The starting design is a helical minibinder of 82 residues, set against a stabilization protein from Hyphomicrobiales, or possibly one domain of it.

Target sequence: MTIRLTRQAETDIEDIAGYVVPRSPQGAMRVEAAIQEALALIARYPAVGHERRQRVRRFALPRYPYLIFYRMNEVDNAIEVLAIRHAARRPEDPSDAH

Starting design: MPRTPESMRRYLREALPLFERLAREEAAKAAGRGEGGPEVVERIIRKVGRRALRFLVERLKVPEAYAEALVPFLQLYYRANN

The two are predicted to dock like this:
């Protein structure tokens, strides 16, 4: 399936880069690579994440404290990435919106 | 010193439109030659990534180590949306 980043997910990626790059440029490159690998895995296996409310799924990166929240859009054959959050700093779950 | 989280977010926002425009231009050239597929996409991303690195370092004066770390995030945006 095709990956689509929502505007919120794009903002979350900016926030991650803003936090990690000045602290450790090399660590930031590893975090980015882990995010890219997770997105590729989700695109290949859309059901890999834990199902939450409202068909939102949550995938925890294996080696980093980041969570990817996504939803399958079956009409468009696409995966909408709703948020990418640090587990300790921004634990908000978009399935709880409303 | 432009090493704050806010500065890094600003650099990404400033570089992203350039990255997207250059990537579209390269994709159009490849399509005009009948080229496509994952290998072509990755070639475009690497080529445009080098130009984005120059922009960050030379135009925005980002220290090279930070610019090298930011380019993968630009490539992530593009790859995910294309």
């Amino acid at each position: 399936m095709t990956i689509r980043l929502t505007r919120q997910a794009e903002t979350d990626i900016e926030d991650i880069a803003g936090y990690v790059v000045p602290r450790s440029p090399q660590g930031a490159m590893r975090v980015e690579a882990a995010i890219q690998e997770a997105l590729a895995l989700i695109a290949r296996y859309p059901a890999v994440g834990h199902e939450r409310r409202q068909r939102v799924r949550r995938f925890a990166l294996p080696r980093y404290p980041y969570l990817i929240f996504y939803r399958m859009n079956e009409v468009d054959n696409a995966i909408e990435v709703l948020a990418i959050r640090h587990a300790a700093r921004r634990p908000e779950d978009p399935s709880d919106a409303h | 010193m432009p090493r704050t989280p806010e500065s890094m977010r600003r650099y990404l926002r400033e570089a992203l439109p350039l990255f997207e425009r250059l990537a579209r231009e390269e994709a159009a050239k490849a399509a005009g030659r009948g080229e496509g597929g994952p290998e072509v996409v990755e070639r475009i991303i690497r080529k445009v990534g080098r130009r984005a690195l120059r922009f960050l370092v030379e135009r925005l004066k980002v220290p090279e180590a930070y610019a090298e770390a930011l380019v993968p995030f630009l490539q992530l945006y593009y790859r995910a949306n294309n």

Binder helix 1 lays two arginines against the target's acidic Glu14 and Asp15. Helix 3 runs from a nonpolar patch around target Val21 and Pro25, past Ile13 and Glu32, to Leu5 and Glu10. All structures and outcomes here are computed predictions, untested by experiment. Each step makes one change to the baseline, the best binder design so far.

## Step 1: Valine at 66

Binder Tyr66, in helix 3, rests on target Val21, Pro22 and Pro25. What does p.Tyr66Val do?

Result: Computed binding goes down, so the baseline stays. Valine only grazes target Val21 and is probably too short to cover the prolines.

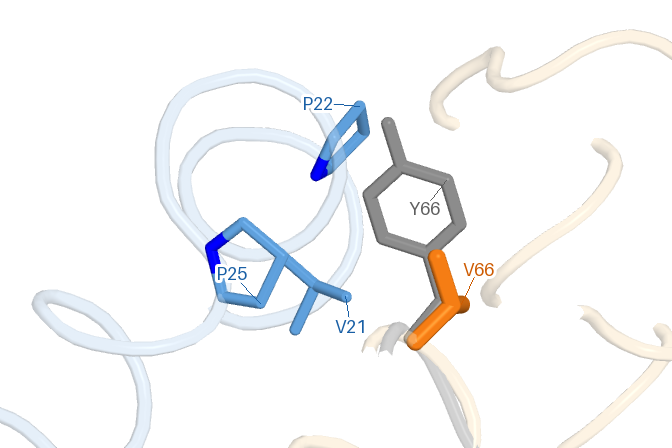
The change p.Tyr66Val, with the old side chain gray, the new one orange, and target Val21, Pro22 and Pro25 blue. Dashes in these pictures mark polar contacts in a single prediction; some don't hold up in repeat predictions, and the text doesn't count them.

## Step 2: Methionine at 66

How does p.Tyr66Met, with a flexible side chain, fare on the same patch?

Result: The variant is a poorer predicted binder. Methionine reaches target Val21 and Pro22 but misses Pro25, which binder Ala65 now touches. A broad ring seems to cover this surface better.

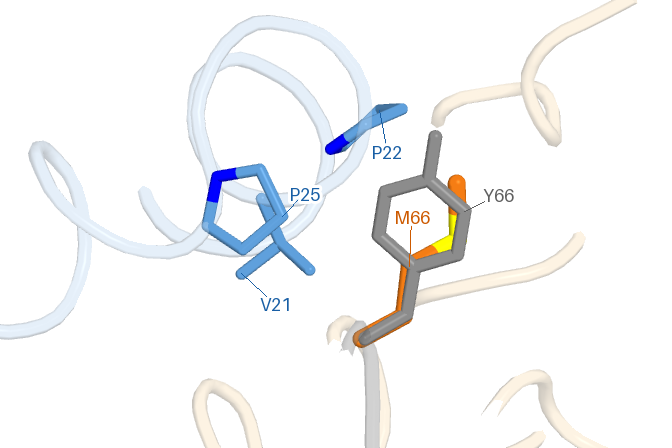
The change p.Tyr66Met beside target Val21, Pro22 and Pro25.

## Step 3: Glutamate at 9

Binder Arg9, in helix 1, lies against target Glu14 and forms a salt bridge with Asp15. What follows from p.Arg9Glu?

Result: A much weaker binder is expected, and it cannot be placed reliably on the target. Repulsion between the new carboxylate and the target's acidic pair is the likely cause.

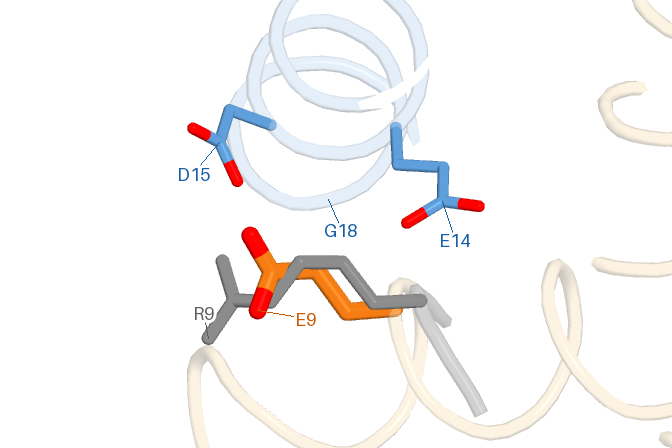
The change p.Arg9Glu, overlaid on the baseline pose, with target Glu14, Asp15 and Gly18.

## Step 4: Proline at 66

What happens when p.Tyr66Pro replaces the aromatic ring over target Val21, Pro22 and Pro25?

Result: Computed binding falls. Proline keeps only target Pro25. It may also strain the helix, but reduced coverage would explain all three substitutions here.

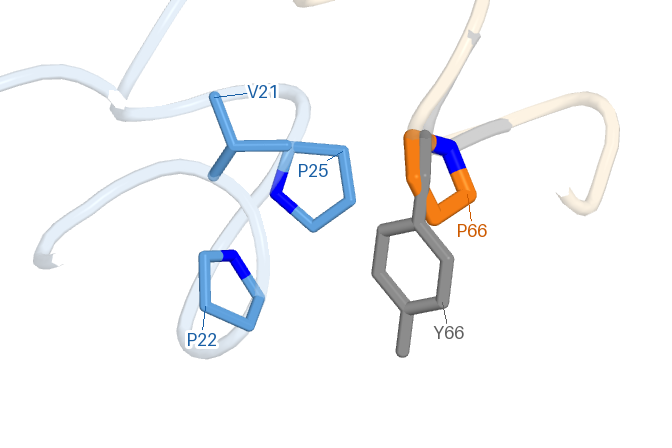
The change p.Tyr66Pro beside target Val21, Pro22 and Pro25.

## Step 5: Leucine at 69

Binder Ala69, in helix 3, sits against target Val21 and Pro25. What is the effect of p.Ala69Leu?

Result: This is a far poorer predicted binder, with no dependable placement. Leucine probably needs more room than the closely spaced helices allow.

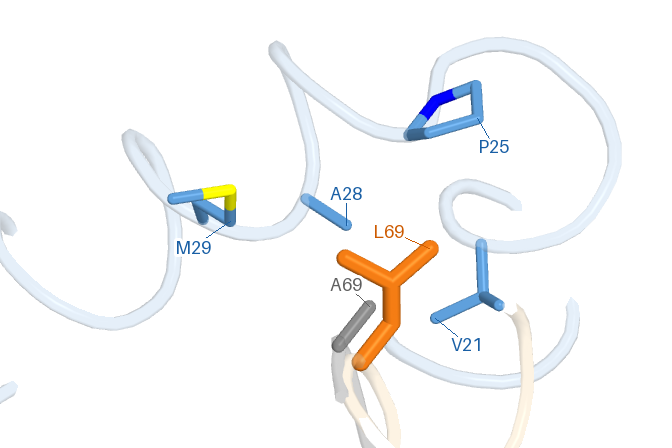
The change p.Ala69Leu with target Val21, Pro25, Ala28 and Met29.

## Step 6: Arginine at 73

Binder Phe73, in helix 3, nestles among target Ile13, Ala17, Ala28 and Glu32. How does p.Phe73Arg fare?

Result: Computed binding drops steeply, and the arrangement of the complex becomes uncertain. Although target Glu32 is nearby, the site is mostly nonpolar, so burying a charge there is probably costly.

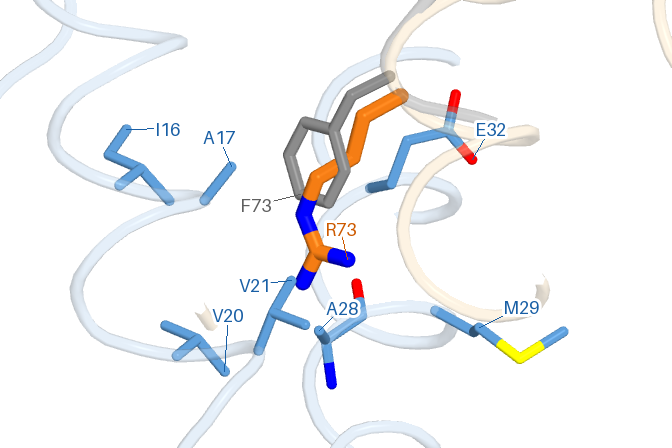
The change p.Phe73Arg, overlaid on the baseline pose, with target Ile16, Ala17, Val20, Val21, Ala28, Met29 and Glu32.

## Step 7: Glutamine at 68

Binder Glu68, in helix 3, just brushes target Met29. What comes of removing its charge with p.Glu68Gln?

Result: Computed binding holds about level, and the change is not kept. Glutamine makes the same faint contact, suggesting a peripheral position.

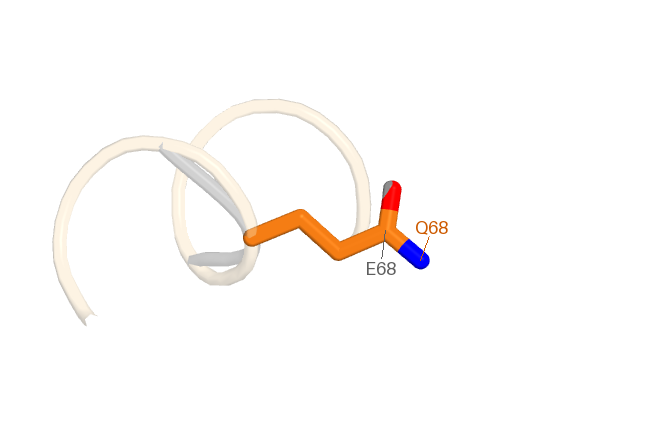
The change p.Glu68Gln, with no target residue close enough to draw.

## Step 8: Threonine at 5

Binder Pro5, in helix 1, touches target Gly18. What does p.Pro5Thr do?

Result: The variant is a comparable predicted binder and is set aside. Threonine hydrogen-bonds to target Arg23 and the Gly18 backbone, while binder Thr4 meets target Pro22. The new bonds may merely replace bonds to water.

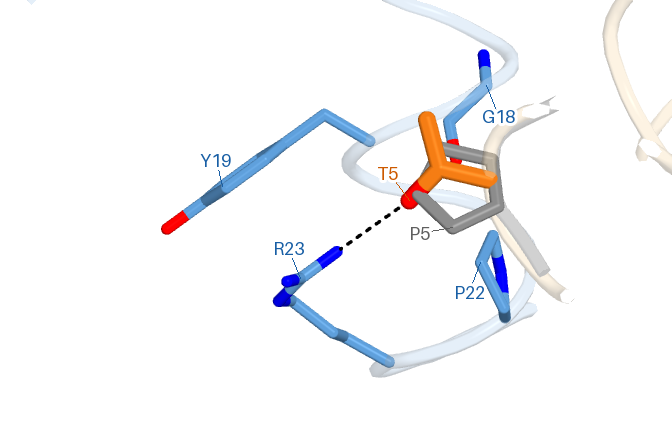
The change p.Pro5Thr with target Gly18, Tyr19, Pro22 and Arg23.

## Step 9: Serine at 79

Binder Arg79, late in helix 3, leans on target Gln36. What follows from p.Arg79Ser?

Result: The design is expected to be a much weaker binder. Serine hardly reaches target Gln36, and binder Leu76 and Tyr77 both lose target Ile13. The long side chain may help seat this end of the helix.

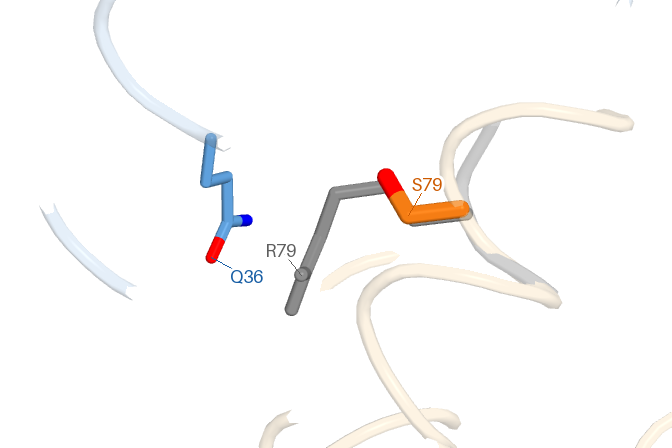
The change p.Arg79Ser beside target Gln36.

## Step 10: Lysine at 3

Binder Arg3, in a loop, skims target Pro22. How does p.Arg3Lys compare?

Result: Computed binding is essentially unchanged, and the baseline stays. Lysine retains the charge and the marginal contact, so the target probably meets little difference.

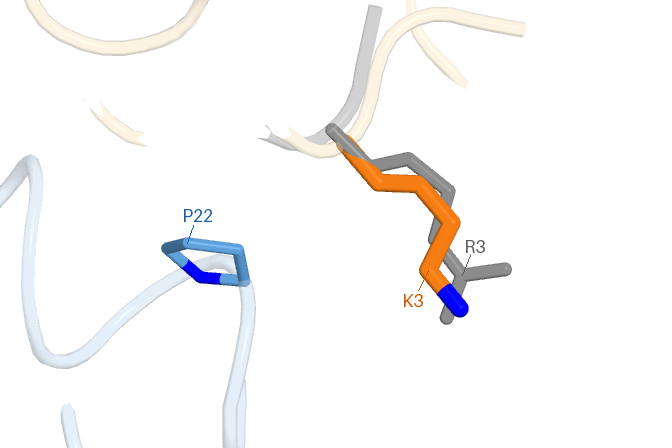
The change p.Arg3Lys beside target Pro22.

## Step 11: Methionine at 12

Binder Leu12, in helix 1, lies against target Glu14. What is the effect of p.Leu12Met?

Result: A poorer predicted binder emerges. Methionine still meets target Glu14, but binder Met8 loses target Val21. The more flexible chain may support nearby packing less well.

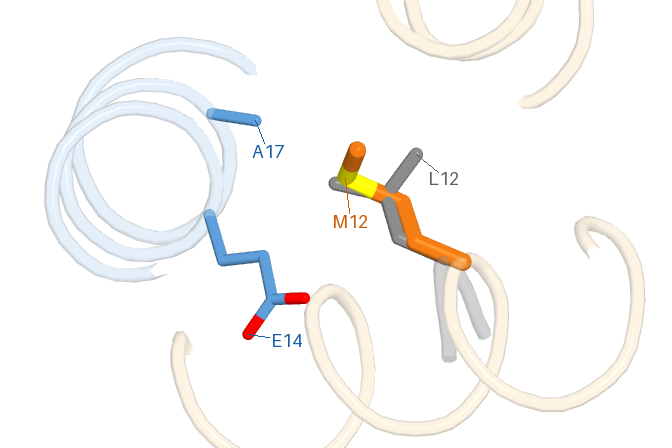
The change p.Leu12Met with target Glu14 and Ala17.

## Step 12: Tryptophan at 69

What happens when p.Ala69Trp replaces the methyl group facing target Val21 and Pro25?

Result: Computed binding goes down sharply, leaving no trustworthy model of the complex. As with leucine, crowding is the likely reason.

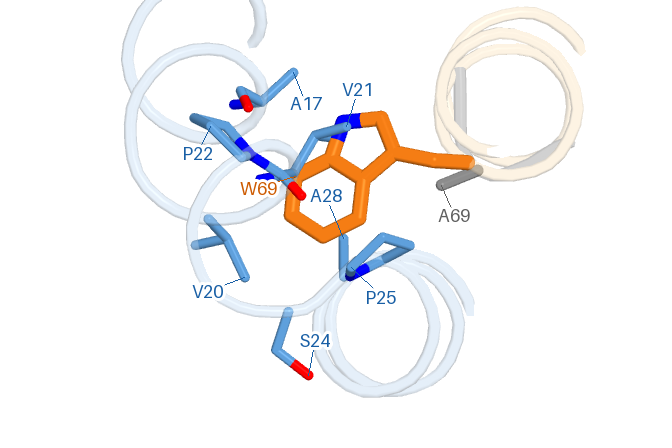
The change p.Ala69Trp, overlaid on the baseline pose, with target residues including Val20, Val21, Pro25 and Ala28.

## Step 13: Tyrosine at 12

What does p.Leu12Tyr do where the binder's leucine meets target Glu14?

Result: The variant is a better predicted binder and becomes the baseline. Tyrosine touches target Ile13 as well as Glu14, and binder Phe73 gains target Ile16, Val20 and Val21. Meanwhile, binder Pro5 eases off target Gly18, and binder Tyr77 loses target Ile13 and its hydrogen bond to the Glu10 backbone. Fuller burial of Phe73 plausibly outweighs these losses.

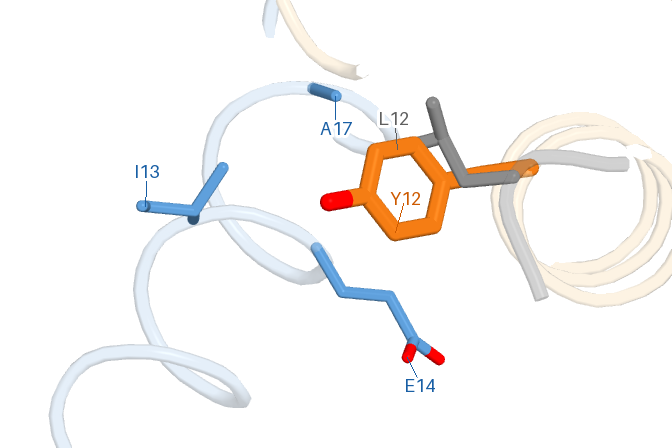
The change p.Leu12Tyr with target Ile13, Glu14 and Ala17.

## Step 14: Serine at 81

Binder Asn81, at the end of helix 3, touches Leu5 on a target strand and hydrogen-bonds to its backbone. How does p.Asn81Ser fare?

Result: Similar binding is expected, so asparagine stays. Serine loses the bond and scarcely reaches target Leu5, but binder Tyr77 now contacts that leucine, perhaps compensating.

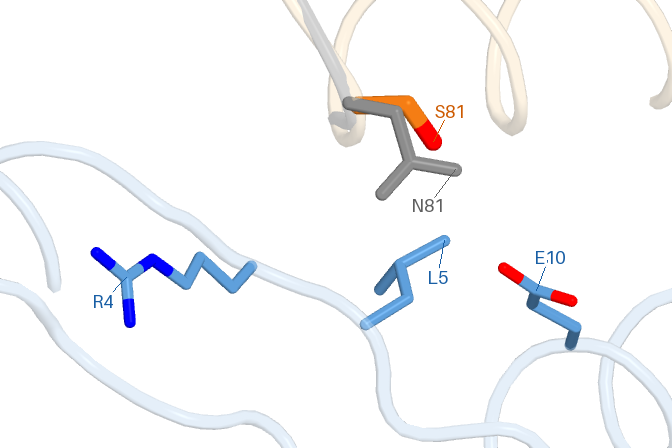
The change p.Asn81Ser with target Arg4, Leu5 and Glu10.

## Step 15: Aspartate at 9

Binder Arg9 still touches target Glu14 and pairs with Asp15. What comes of p.Arg9Asp?

Result: This is a far poorer predicted binder, whose position on the target is unresolved. The parallel with glutamate points to charge repulsion.

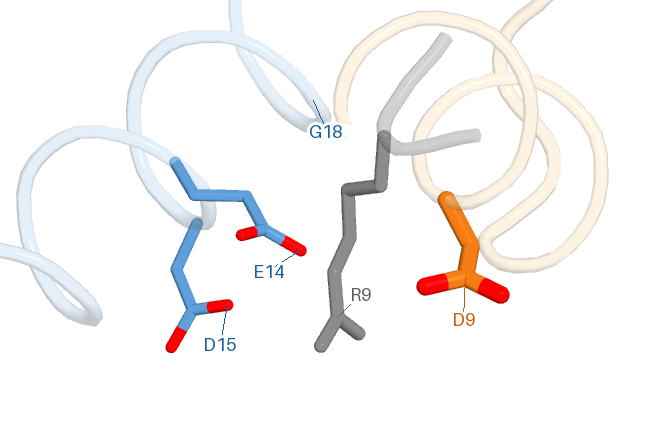
The change p.Arg9Asp, overlaid on the baseline pose, with target Glu14, Asp15 and Gly18.

## Step 16: Lysine at 9

How does p.Arg9Lys fare against the same acidic pair on the target?

Result: Computed binding stays about the same, and arginine is retained. Lysine preserves the packing and the salt bridge to target Asp15, so either positive side chain appears to serve.

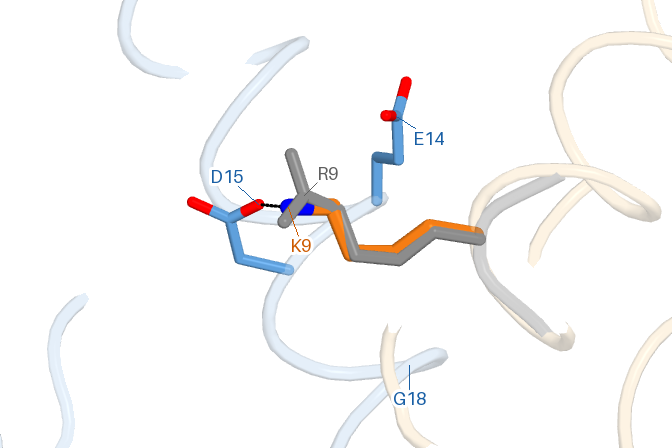
The change p.Arg9Lys with target Glu14, Asp15 and Gly18.

## Step 17: Arginine at 77

In the baseline, binder Tyr77 of helix 3 rests against target Glu10. What follows from p.Tyr77Arg?

Result: Computed binding goes up, and the change joins p.Leu12Tyr in the baseline. Arginine forms a salt bridge with target Glu10, although binder Tyr12 loses target Ile13. An opposite charge probably suits this glutamate better than an aromatic ring does.

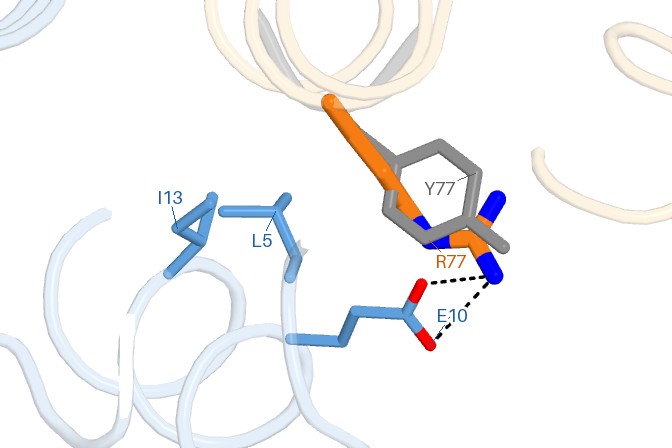
The change p.Tyr77Arg with target Leu5, Glu10 and Ile13.

## Step 18: Histidine at 5

Binder Pro5 now only brushes target Gly18, Tyr19, Pro22 and Arg23. What does p.Pro5His do?

Result: The variant is expected to bind about as well and is not kept. Histidine settles against target Gly18 and Tyr19, but as with threonine, added contact here seems to matter little.

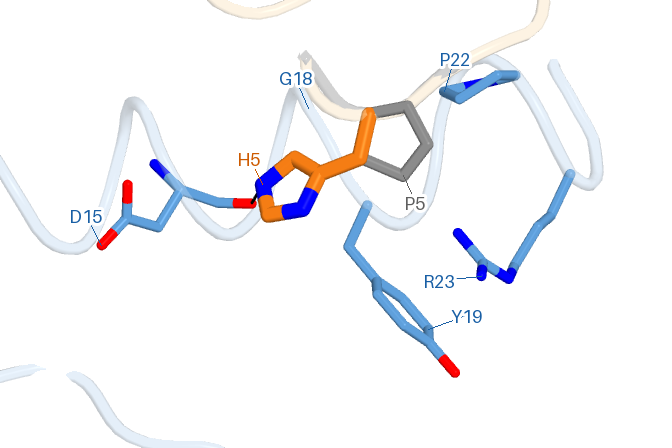
The change p.Pro5His with target Asp15, Gly18, Tyr19, Pro22 and Arg23.

## Step 19: Glutamine at 9

In this baseline, binder Arg9 lies against target Glu14 and Asp15 without a salt bridge. What is the effect of p.Arg9Gln?

Result: Computed binding hardly moves, and the baseline stands. Glutamine hydrogen-bonds to target Asp15, suggesting that a neutral donor can stand in for a positive charge.

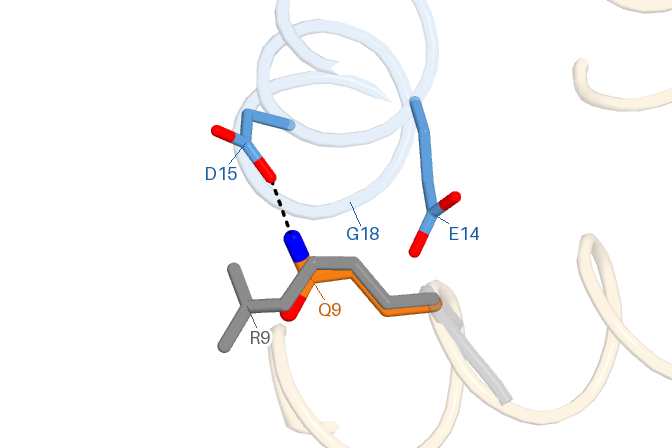
The change p.Arg9Gln with target Glu14, Asp15 and Gly18.

## What the predictions favor

The best design carries p.Leu12Tyr and p.Tyr77Arg. It is a far better predicted binder than the start, with a confidently modelled interface.

Final design: MPRTPESMRRYYREALPLFERLAREEAAKAAGRGEGGPEVVERIIRKVGRRALRFLVERLKVPEAYAEALVPFLQLRYRANN

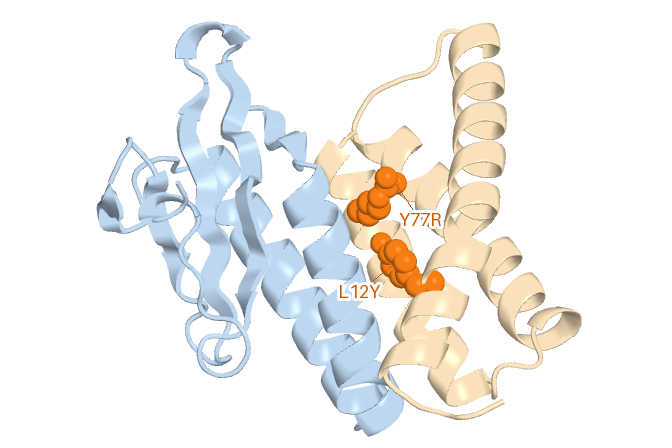
The whole final complex, with the target pale blue, the binder pale orange, and the changed side chains, Tyr12 and Arg77, as orange spheres.

The predictions favor a nonpolar core on binder helix 3. Phe73 sits among target Ile13, Ile16, Ala17, Val20, Val21 and Ala28, with binder Leu76 alongside. Position 69 does best with the small alanine, and position 66 with a tyrosine ring spanning target Val21, Pro22 and Pro25. On helix 1, Met8 shares that patch, and tyrosine is preferred to leucine or methionine at 12.

Around this core, they favor partners for the target's acids: binder Arg77 for target Glu10, and arginine, lysine or glutamine at binder position 9 for target Asp15. Binder Arg13, never varied, pairs with target Glu14. The changes tried at binder positions 3, 5, 68 and 81 make little difference. For predicted binding, the things to avoid are an acid at 9, bulk at 69, arginine at 73, loss of the aromatic ring at 66, and shortening Arg79 to serine.